Designing an antibody Fv against PTS sugar transporter subunit IIB

The target was PTS sugar transporter subunit IIB from an unclassified Spiroplasma: MERKILLACSAGMSTSMVVNKMEKLAQQRNEKCEILALPASDAMDRLNEGWEIILLGPQVRFLETQFKQAAQKQGLDLPIAIIPFQDYAVADADKIFKLVEKTLVNFKK

The starting Fv, numbered sequentially along each chain: VH: QVQLVESGGGVVQPGGSLRLSCAASGFTFSTSDMHWVRQVPGKGLEWVAIITGEDDDTYYADSVQGRFTISRDNSKKTLFLRMNSLRAEDTAVYYCAKELKSWPAMGYWGQGTLVTVSS VL: DIQMTQSPSTLSASVGDRVTITCRASQGISNFLAWYQQKPGKAPKLLIYKASTLQSGVPSRFSGSGSGTEFTLTITSLQPEDFATYYCQQLLLDFTFGQGTKVEIK

Backbone model:
């Protein structure tokens, strides 16, 4: 199943590593995945591009309410989740994809 | 006004355990991100741990990972640090700190509690 | 680990001087930087966050600048009460502090 994920973050090496490891894991699983990582301000301007989920890096976790409000203002039903500190720090792609799946399941309820 | 008051410091032998408390008032505790920071007397500041508001995500400095546990009780508005397997290098003043609402900077600090680990 | 290096470790200055303290990060941290002041026997006090935003109640003689890897704290007219140790802290992930800069009044 194709995943289309927007990762809102701050600039830094950890974000590149997260994206790279998620893309590699999806490829190893023979799954299509589109991941775009942007600074949080840029991500806020691009919510209406067909994203399946928005992930927030832990350093921008305080923006969750603003992202929810921006999505609601545009009429978007857009799941949002914050990546835990440990999973982000070590770029644990498996746990991050599990977060995506859990968030998508909970959102449909 | 935000107030943070640490307690539970004292003298303990190497390998021992201690639990610090931080009583909080003047803000919505359950939604606030909280930290422990320590300072060896006469030395610089060292970040120890964070616990996030609402979802209680935790993260630790490498120097304490696996030995220290940050936790909180929202009903008592109290932050905790459980310290196990204490070492001489854990001797420090321990501060609790509250993040600002809109940025991860530590805007409010307690006065600290001293932990001395000596044989 | 993001290492934070402050310079100088100690500086001596006179009342009225312009003082500049530098903080360098081992990798880019954007504007996720704070400055703190600490006086002997007291808890740290937040001065500046977002690299350049002054915390409420902090005198306007304090200012911060920089982004990425190089940051400065400036005191434009040093006062007797500014005699303290100053710390930078990165706020990107593991919240590491610089080693501190002690400002001594001549």

All structures and binding outcomes described here came from a predictive model and were not measured.

1. Heavy-chain Asp57 to Glu, in CDR-H2, scored below the starting design. The substitution lengthened the side chain while keeping its charge, but neither version could be placed reliably on the target, so no contact explained the difference. The starting design remained the current lead.

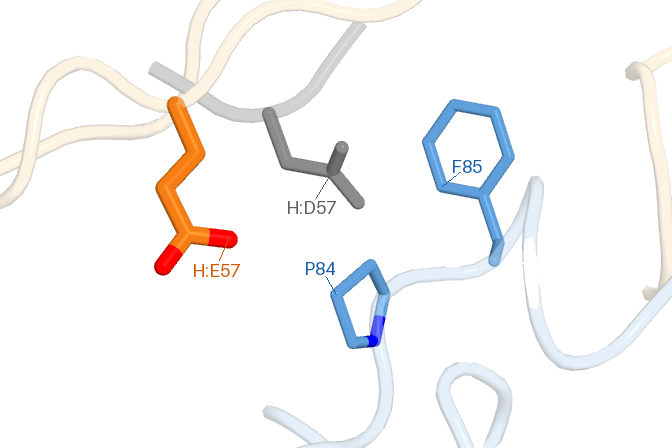
Heavy-chain Asp57 to Glu with target Pro84 and Phe85, the old side chain in gray, the new in orange and target residues in blue. In every panel, a dashed line is a polar contact in that particular model; only those that persist from model to model count as bonds in the text.

2. Light-chain Phe32 to Tyr, in CDR-L1, was more likely to bind, by the model, and became the current lead. A well-defined pose emerged, in which Tyr32 lay against target Ser10 and hydrogen-bonded to it. The added hydroxyl probably gave the ring a polar foothold on this loop.

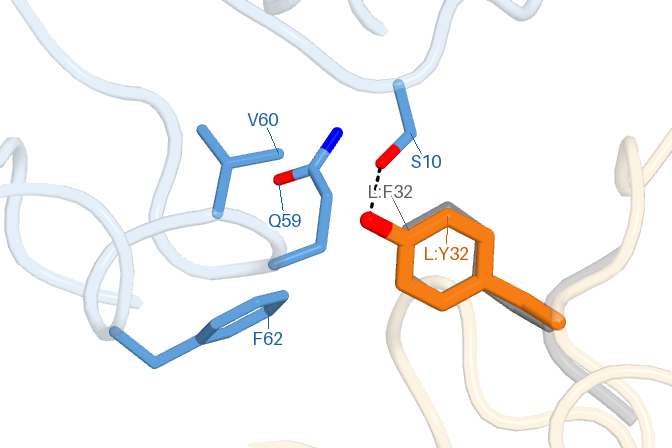
Light-chain Phe32 to Tyr with target Ser10, Gln59, Val60 and Phe62.

3. Light-chain Leu92 to Trp, in CDR-L3, was predicted to bind much more tightly and was carried forward. Leucine had rested against target Ser10 and Gln59. Tryptophan kept both contacts, and a hydrogen bond involving the backbone now linked it to Gln59. Its broad, flat ring plausibly covered these loops more fully.

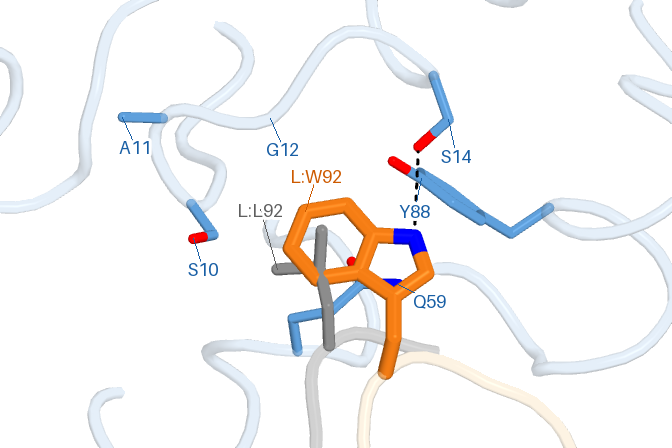
Light-chain Leu92 to Trp with target residues including Ser10, Gln59 and Tyr88.

4. Heavy-chain Tyr59 to Glu, in CDR-H2, greatly reduced predicted binding and was dropped. Tyrosine had spanned Phe85, Gln86 and Ala89 on a target helix, whereas glutamate reached only Phe85. A smaller, charged side chain seemed a poor replacement for a ring on this largely nonpolar patch.

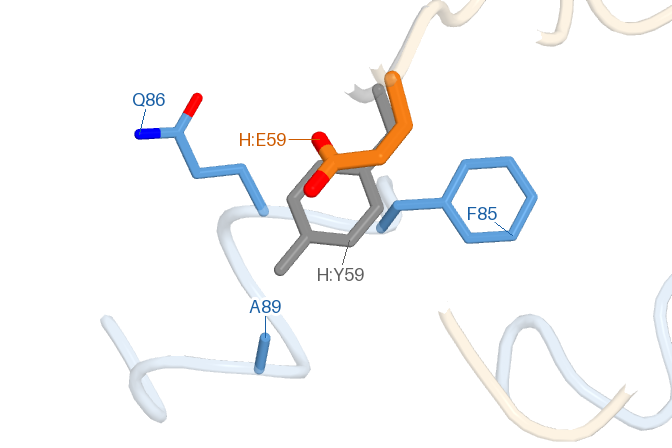
Heavy-chain Tyr59 to Glu with target Phe85, Gln86 and Ala89.

5. Light-chain Phe95 to Tyr, in CDR-L3, scored below the current lead and was not kept. Both rings packed against target Phe85, and tyrosine added a hydrogen bond to target Arg61. The contacts alone did not explain the loss, although the bond may not have repaid the cost of taking a hydroxyl out of water.

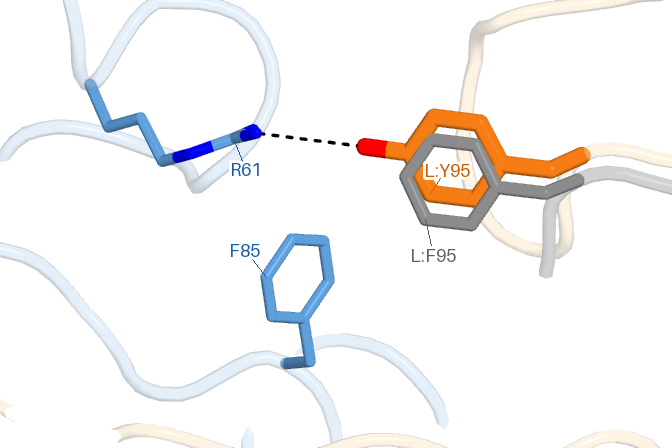
Light-chain Phe95 to Tyr with target Arg61 and Phe85.

6. Heavy-chain Glu99 to Tyr, in CDR-H3, was predicted to destabilize the complex severely, so glutamate stayed. Glu99 had formed a salt bridge with target Arg61, while tyrosine made no lasting contact. Heavy-chain Thr52 now touched Arg61 and heavy-chain Asp55 paired with its charge, but these gains apparently could not replace the original bridge.

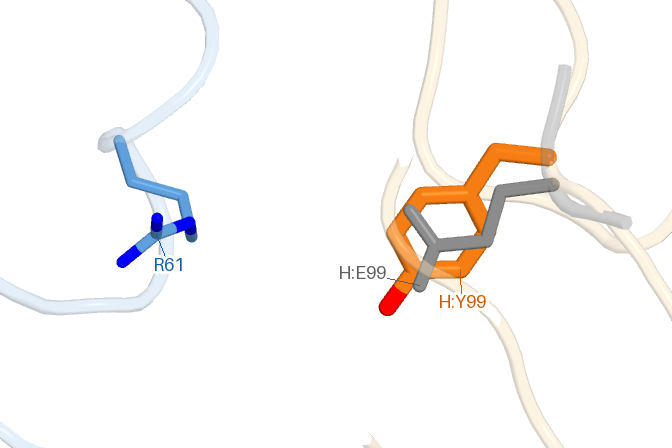
Heavy-chain Glu99 to Tyr with target Arg61.

7. Light-chain Tyr32 to Glu was far less likely to bind, by the model, and was discarded. In the current lead, Tyr32 lay against target Ser10 and Gln59 and hydrogen-bonded to the Gln59 backbone. Glutamate made only a hydrogen bond to Ser10, suggesting that a polar group without the ring's packing was not enough.

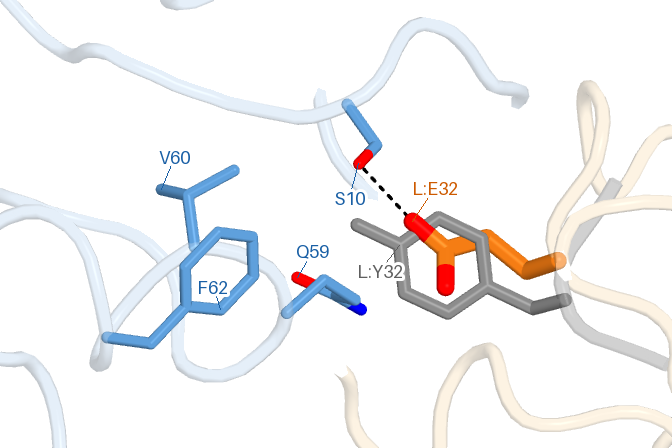
Light-chain Tyr32 to Glu with target Ser10, Gln59, Val60 and Phe62.

8. Heavy-chain Tyr59 to Ile scored far below the current lead and was set aside. Like glutamate, isoleucine touched target Phe85 but lost Gln86 and Ala89. Because this side chain was nonpolar, charge alone could not account for both results. The reach and breadth of tyrosine were the likelier requirement.

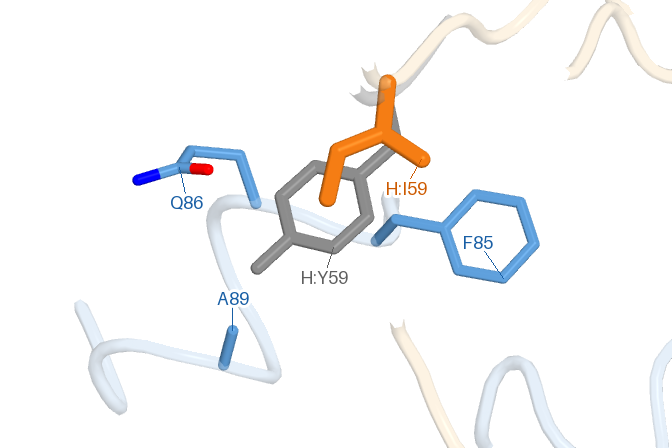
Heavy-chain Tyr59 to Ile with target Phe85, Gln86 and Ala89.

9. Light-chain Phe95 to Ile sharply reduced predicted binding, and phenylalanine was retained. The original ring had rested on target Phe85, but with isoleucine the model no longer settled on a pose. A short, branched side chain presumably could not reproduce the fit between two aromatic rings.

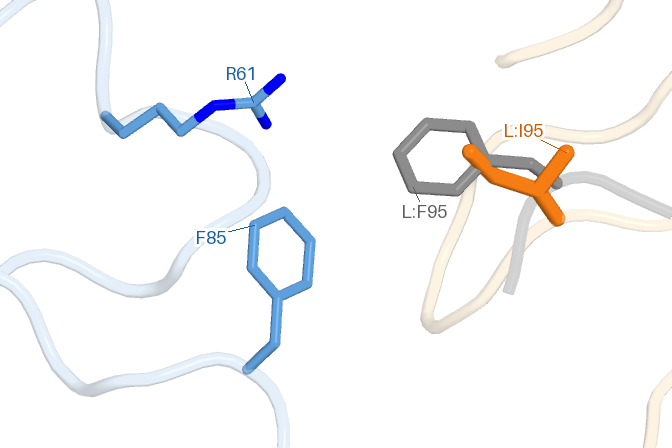
Light-chain Phe95 to Ile, overlaid on the earlier design's pose, with target Arg61 and Phe85.

10. Heavy-chain Ser102 to Gln, in CDR-H3, left predicted binding essentially unchanged, and the current lead stood. Serine only grazed target Phe62, and so did glutamine. The longer polar side chain found no new partner, consistent with a position at the edge of the interface.

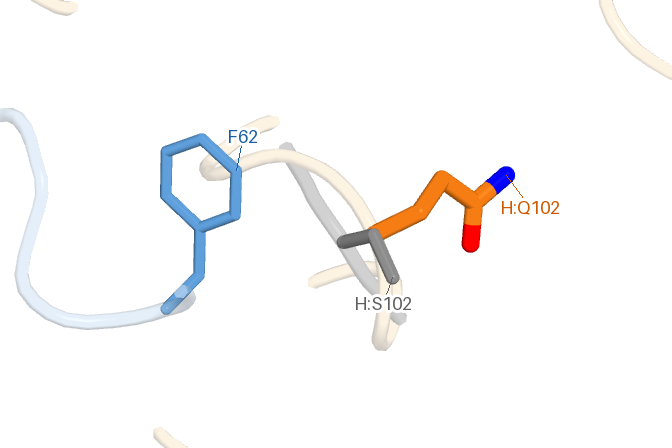
Heavy-chain Ser102 to Gln with target Phe62.

11. Light-chain Phe95 to Met was predicted to bind more weakly and was not adopted. Methionine preserved the contact with target Phe85, and the loss was smaller than with isoleucine. Its flexible chain may have adapted to the space without matching a flat ring. Together with the tyrosine result, this pointed to a preference for a purely nonpolar aromatic side chain.

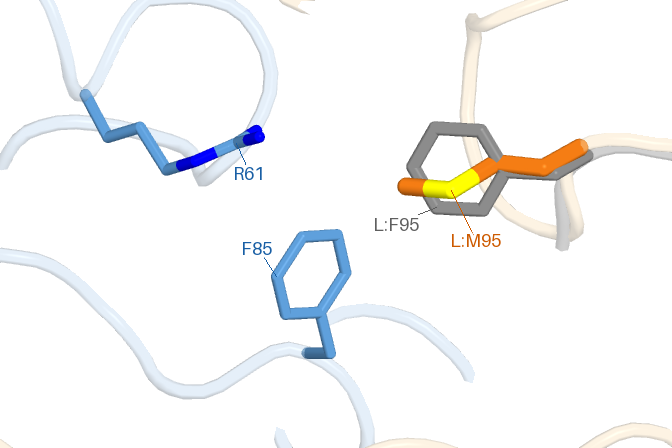
Light-chain Phe95 to Met with target Arg61 and Phe85.

12. Heavy-chain Tyr59 to Ser was less likely to bind, by the model, so tyrosine stayed. The Fv took a different pose, with serine against target Phe62 instead of Phe85, Gln86 and Ala89. The loss was milder than with glutamate or isoleucine, but it described another arrangement and did not show that serine suited the original site.

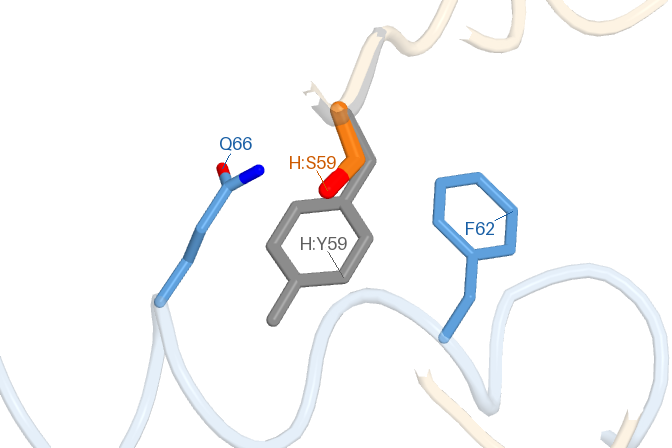
Heavy-chain Tyr59 to Ser, with the old binder overlaid on the new pose, near target Phe62 and Gln66.

13. Light-chain Tyr32 to Pro was predicted to destabilize the complex greatly and was dropped. Proline touched target Phe62 in place of Ser10 and Gln59. Light-chain Trp92 traded its hydrogen bond with Gln59 for one with Ser10, light-chain Leu93 left Ala89, and heavy-chain Tyr59 left Gln86, while heavy-chain Asp57 gained contact with Phe85. Such widespread changes suggested that Tyr32 helped seat the whole Fv.

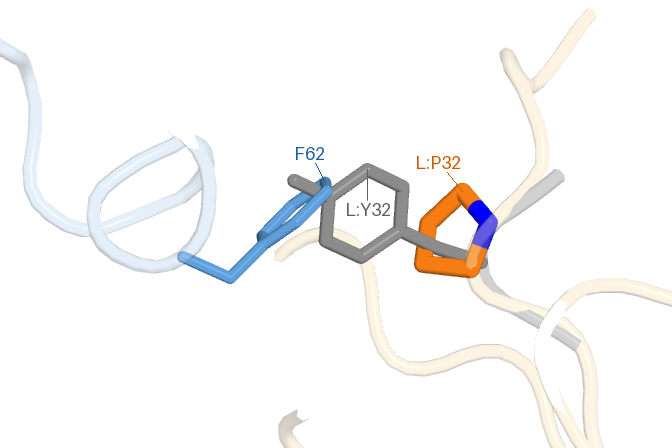
Light-chain Tyr32 to Pro, with the old binder overlaid on the new pose, near target Phe62.

14. Heavy-chain Ser102 to Asn improved predicted binding and gave a new current lead. Asparagine merely brushed target Phe62, as serine and glutamine had, so the contacts did not explain the gain. An effect on the shape of CDR-H3 was possible but was not demonstrated.

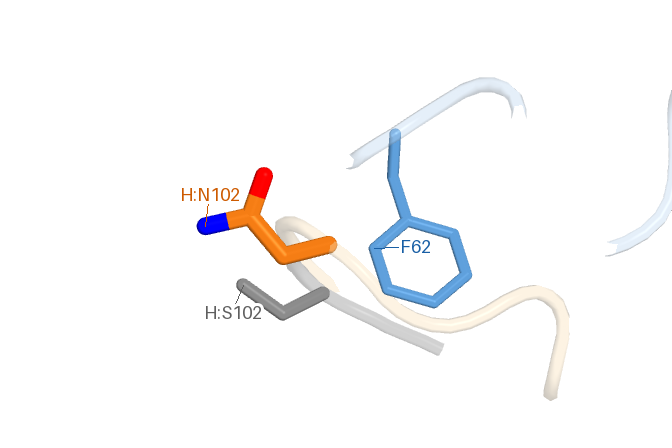
Heavy-chain Ser102 to Asn with target Phe62.

15. Heavy-chain Asp55 to Tyr, in CDR-H2, was predicted to stabilize the complex and was carried forward. Aspartate had made no persistent contact. Tyrosine packed against target Glu64, on a helix, and Ile82, on a strand, and hydrogen-bonded to Glu64. A ring with a hydroxyl probably suited this mixed surface, and removing a negative charge near Glu64 may also have helped.

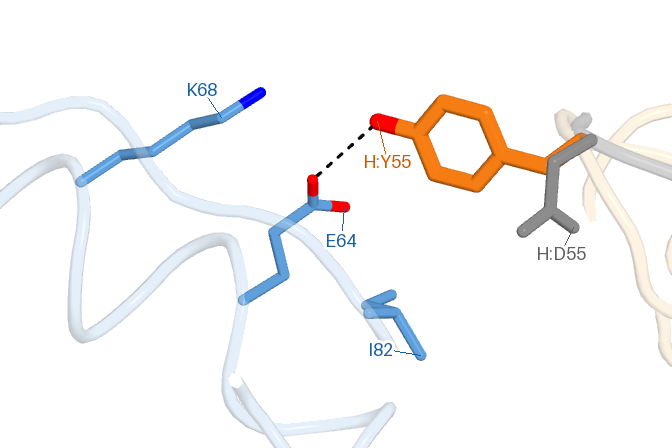
Heavy-chain Asp55 to Tyr with target Glu64, Lys68 and Ile82.

16. Heavy-chain Ile50 to Pro, in CDR-H2, scored far below the current lead and was discarded. Isoleucine had been among the side chains pressing on target Phe85, and the variant had no dependable pose. Proline may have removed that packing, distorted the local backbone, or both.

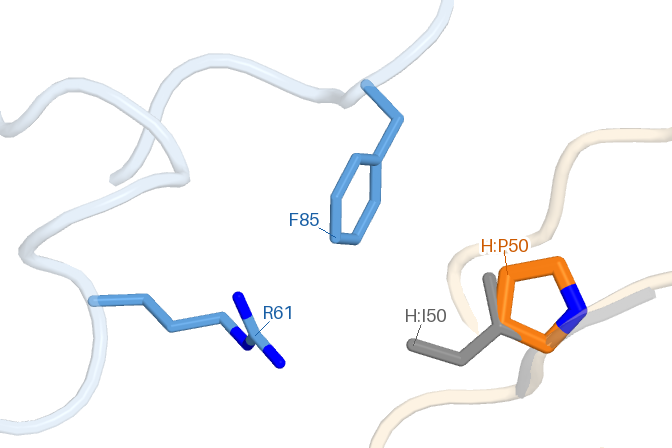
Heavy-chain Ile50 to Pro, overlaid on the earlier design's pose, with target Arg61 and Phe85.

17. Light-chain Ser30 to Lys, in CDR-L1, was predicted to bind more weakly and was not kept. Serine had lightly touched target Ser10 and Ala11, whereas lysine grazed only Ser10. The pose shifted, and light-chain Trp92 lost a contact with target Met13. The long, charged side chain may have nudged the Fv away from this loop.

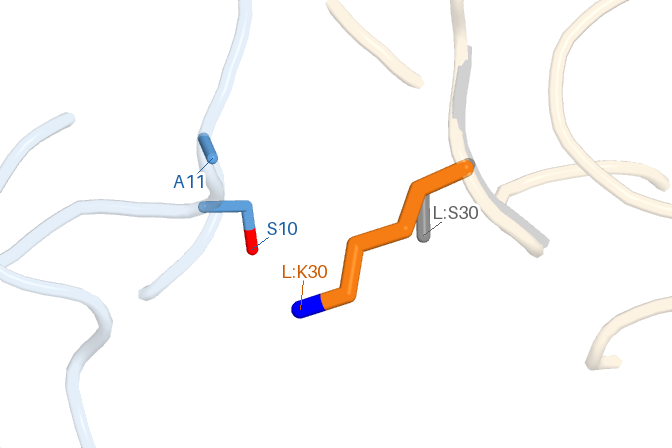
Light-chain Ser30 to Lys with target Ser10 and Ala11.

18. Heavy-chain Pro104 to Asn, in CDR-H3, greatly reduced predicted binding, so proline stayed. Its ring had lain against target Phe62, and with asparagine the placement of the Fv became uncertain. Proline probably supplied both a nonpolar face for Phe62 and stiffness for the loop.

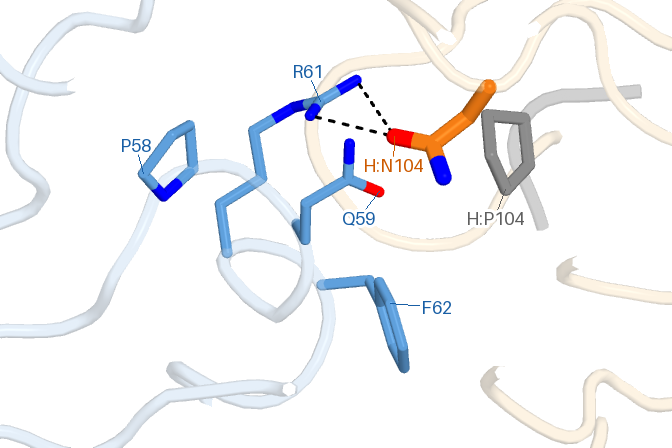
Heavy-chain Pro104 to Asn with target Pro58, Gln59, Arg61 and Phe62.

The best design was variant 15, which combined light-chain Phe32 to Tyr and Leu92 to Trp with heavy-chain Ser102 to Asn and Asp55 to Tyr. It was far more likely to bind than the starting design, by the model, and its interface was predicted with confidence.

Its sequence was: VH: QVQLVESGGGVVQPGGSLRLSCAASGFTFSTSDMHWVRQVPGKGLEWVAIITGEYDDTYYADSVQGRFTISRDNSKKTLFLRMNSLRAEDTAVYYCAKELKNWPAMGYWGQGTLVTVSS VL: DIQMTQSPSTLSASVGDRVTITCRASQGISNYLAWYQQKPGKAPKLLIYKASTLQSGVPSRFSGSGSGTEFTLTITSLQPEDFATYYCQQLWLDFTFGQGTKVEIK

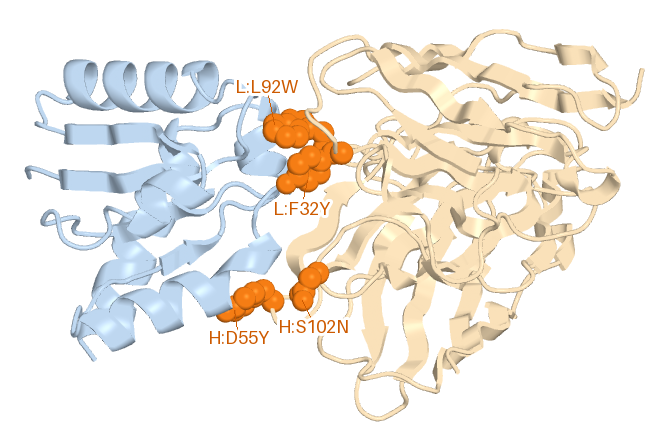
The final complex, with the target in pale blue, the binder in pale orange and side chains that differ from the start as orange spheres.

The predictions favored broad aromatic side chains on the target loops: light-chain Tyr32 and Trp92 both covered Ser10 and Gln59, with Trp92 also reaching Met13. Around target Phe85 they favored close nonpolar packing from heavy-chain Ile50 and light-chain Phe95, with heavy-chain Tyr59 extending to Gln86 and Ala89. Heavy-chain Thr52 and Asp57 also contacted Phe85, and light-chain Leu93 met Ala89.

Target Arg61 was best served by acidic partners, forming salt bridges with heavy-chain Glu99 and Asp33, though only Glu99 was varied. The model also preferred heavy-chain Pro104 against Phe62, heavy-chain Tyr55 across Glu64 and Ile82, and, for unclear reasons, asparagine at heavy-chain 102. Heavy-chain Glu54 remained close to the like charge of target Glu64, a possible liability that was not tested.

The predictions argued against replacing the interface rings with smaller or charged side chains, removing the acid at heavy-chain 99, introducing proline at light-chain 32 or heavy-chain 50, and placing lysine at light-chain 30. An extra hydrogen bond was no guarantee of improvement: the model favored tyrosine at light-chain 32 but plain phenylalanine at light-chain 95.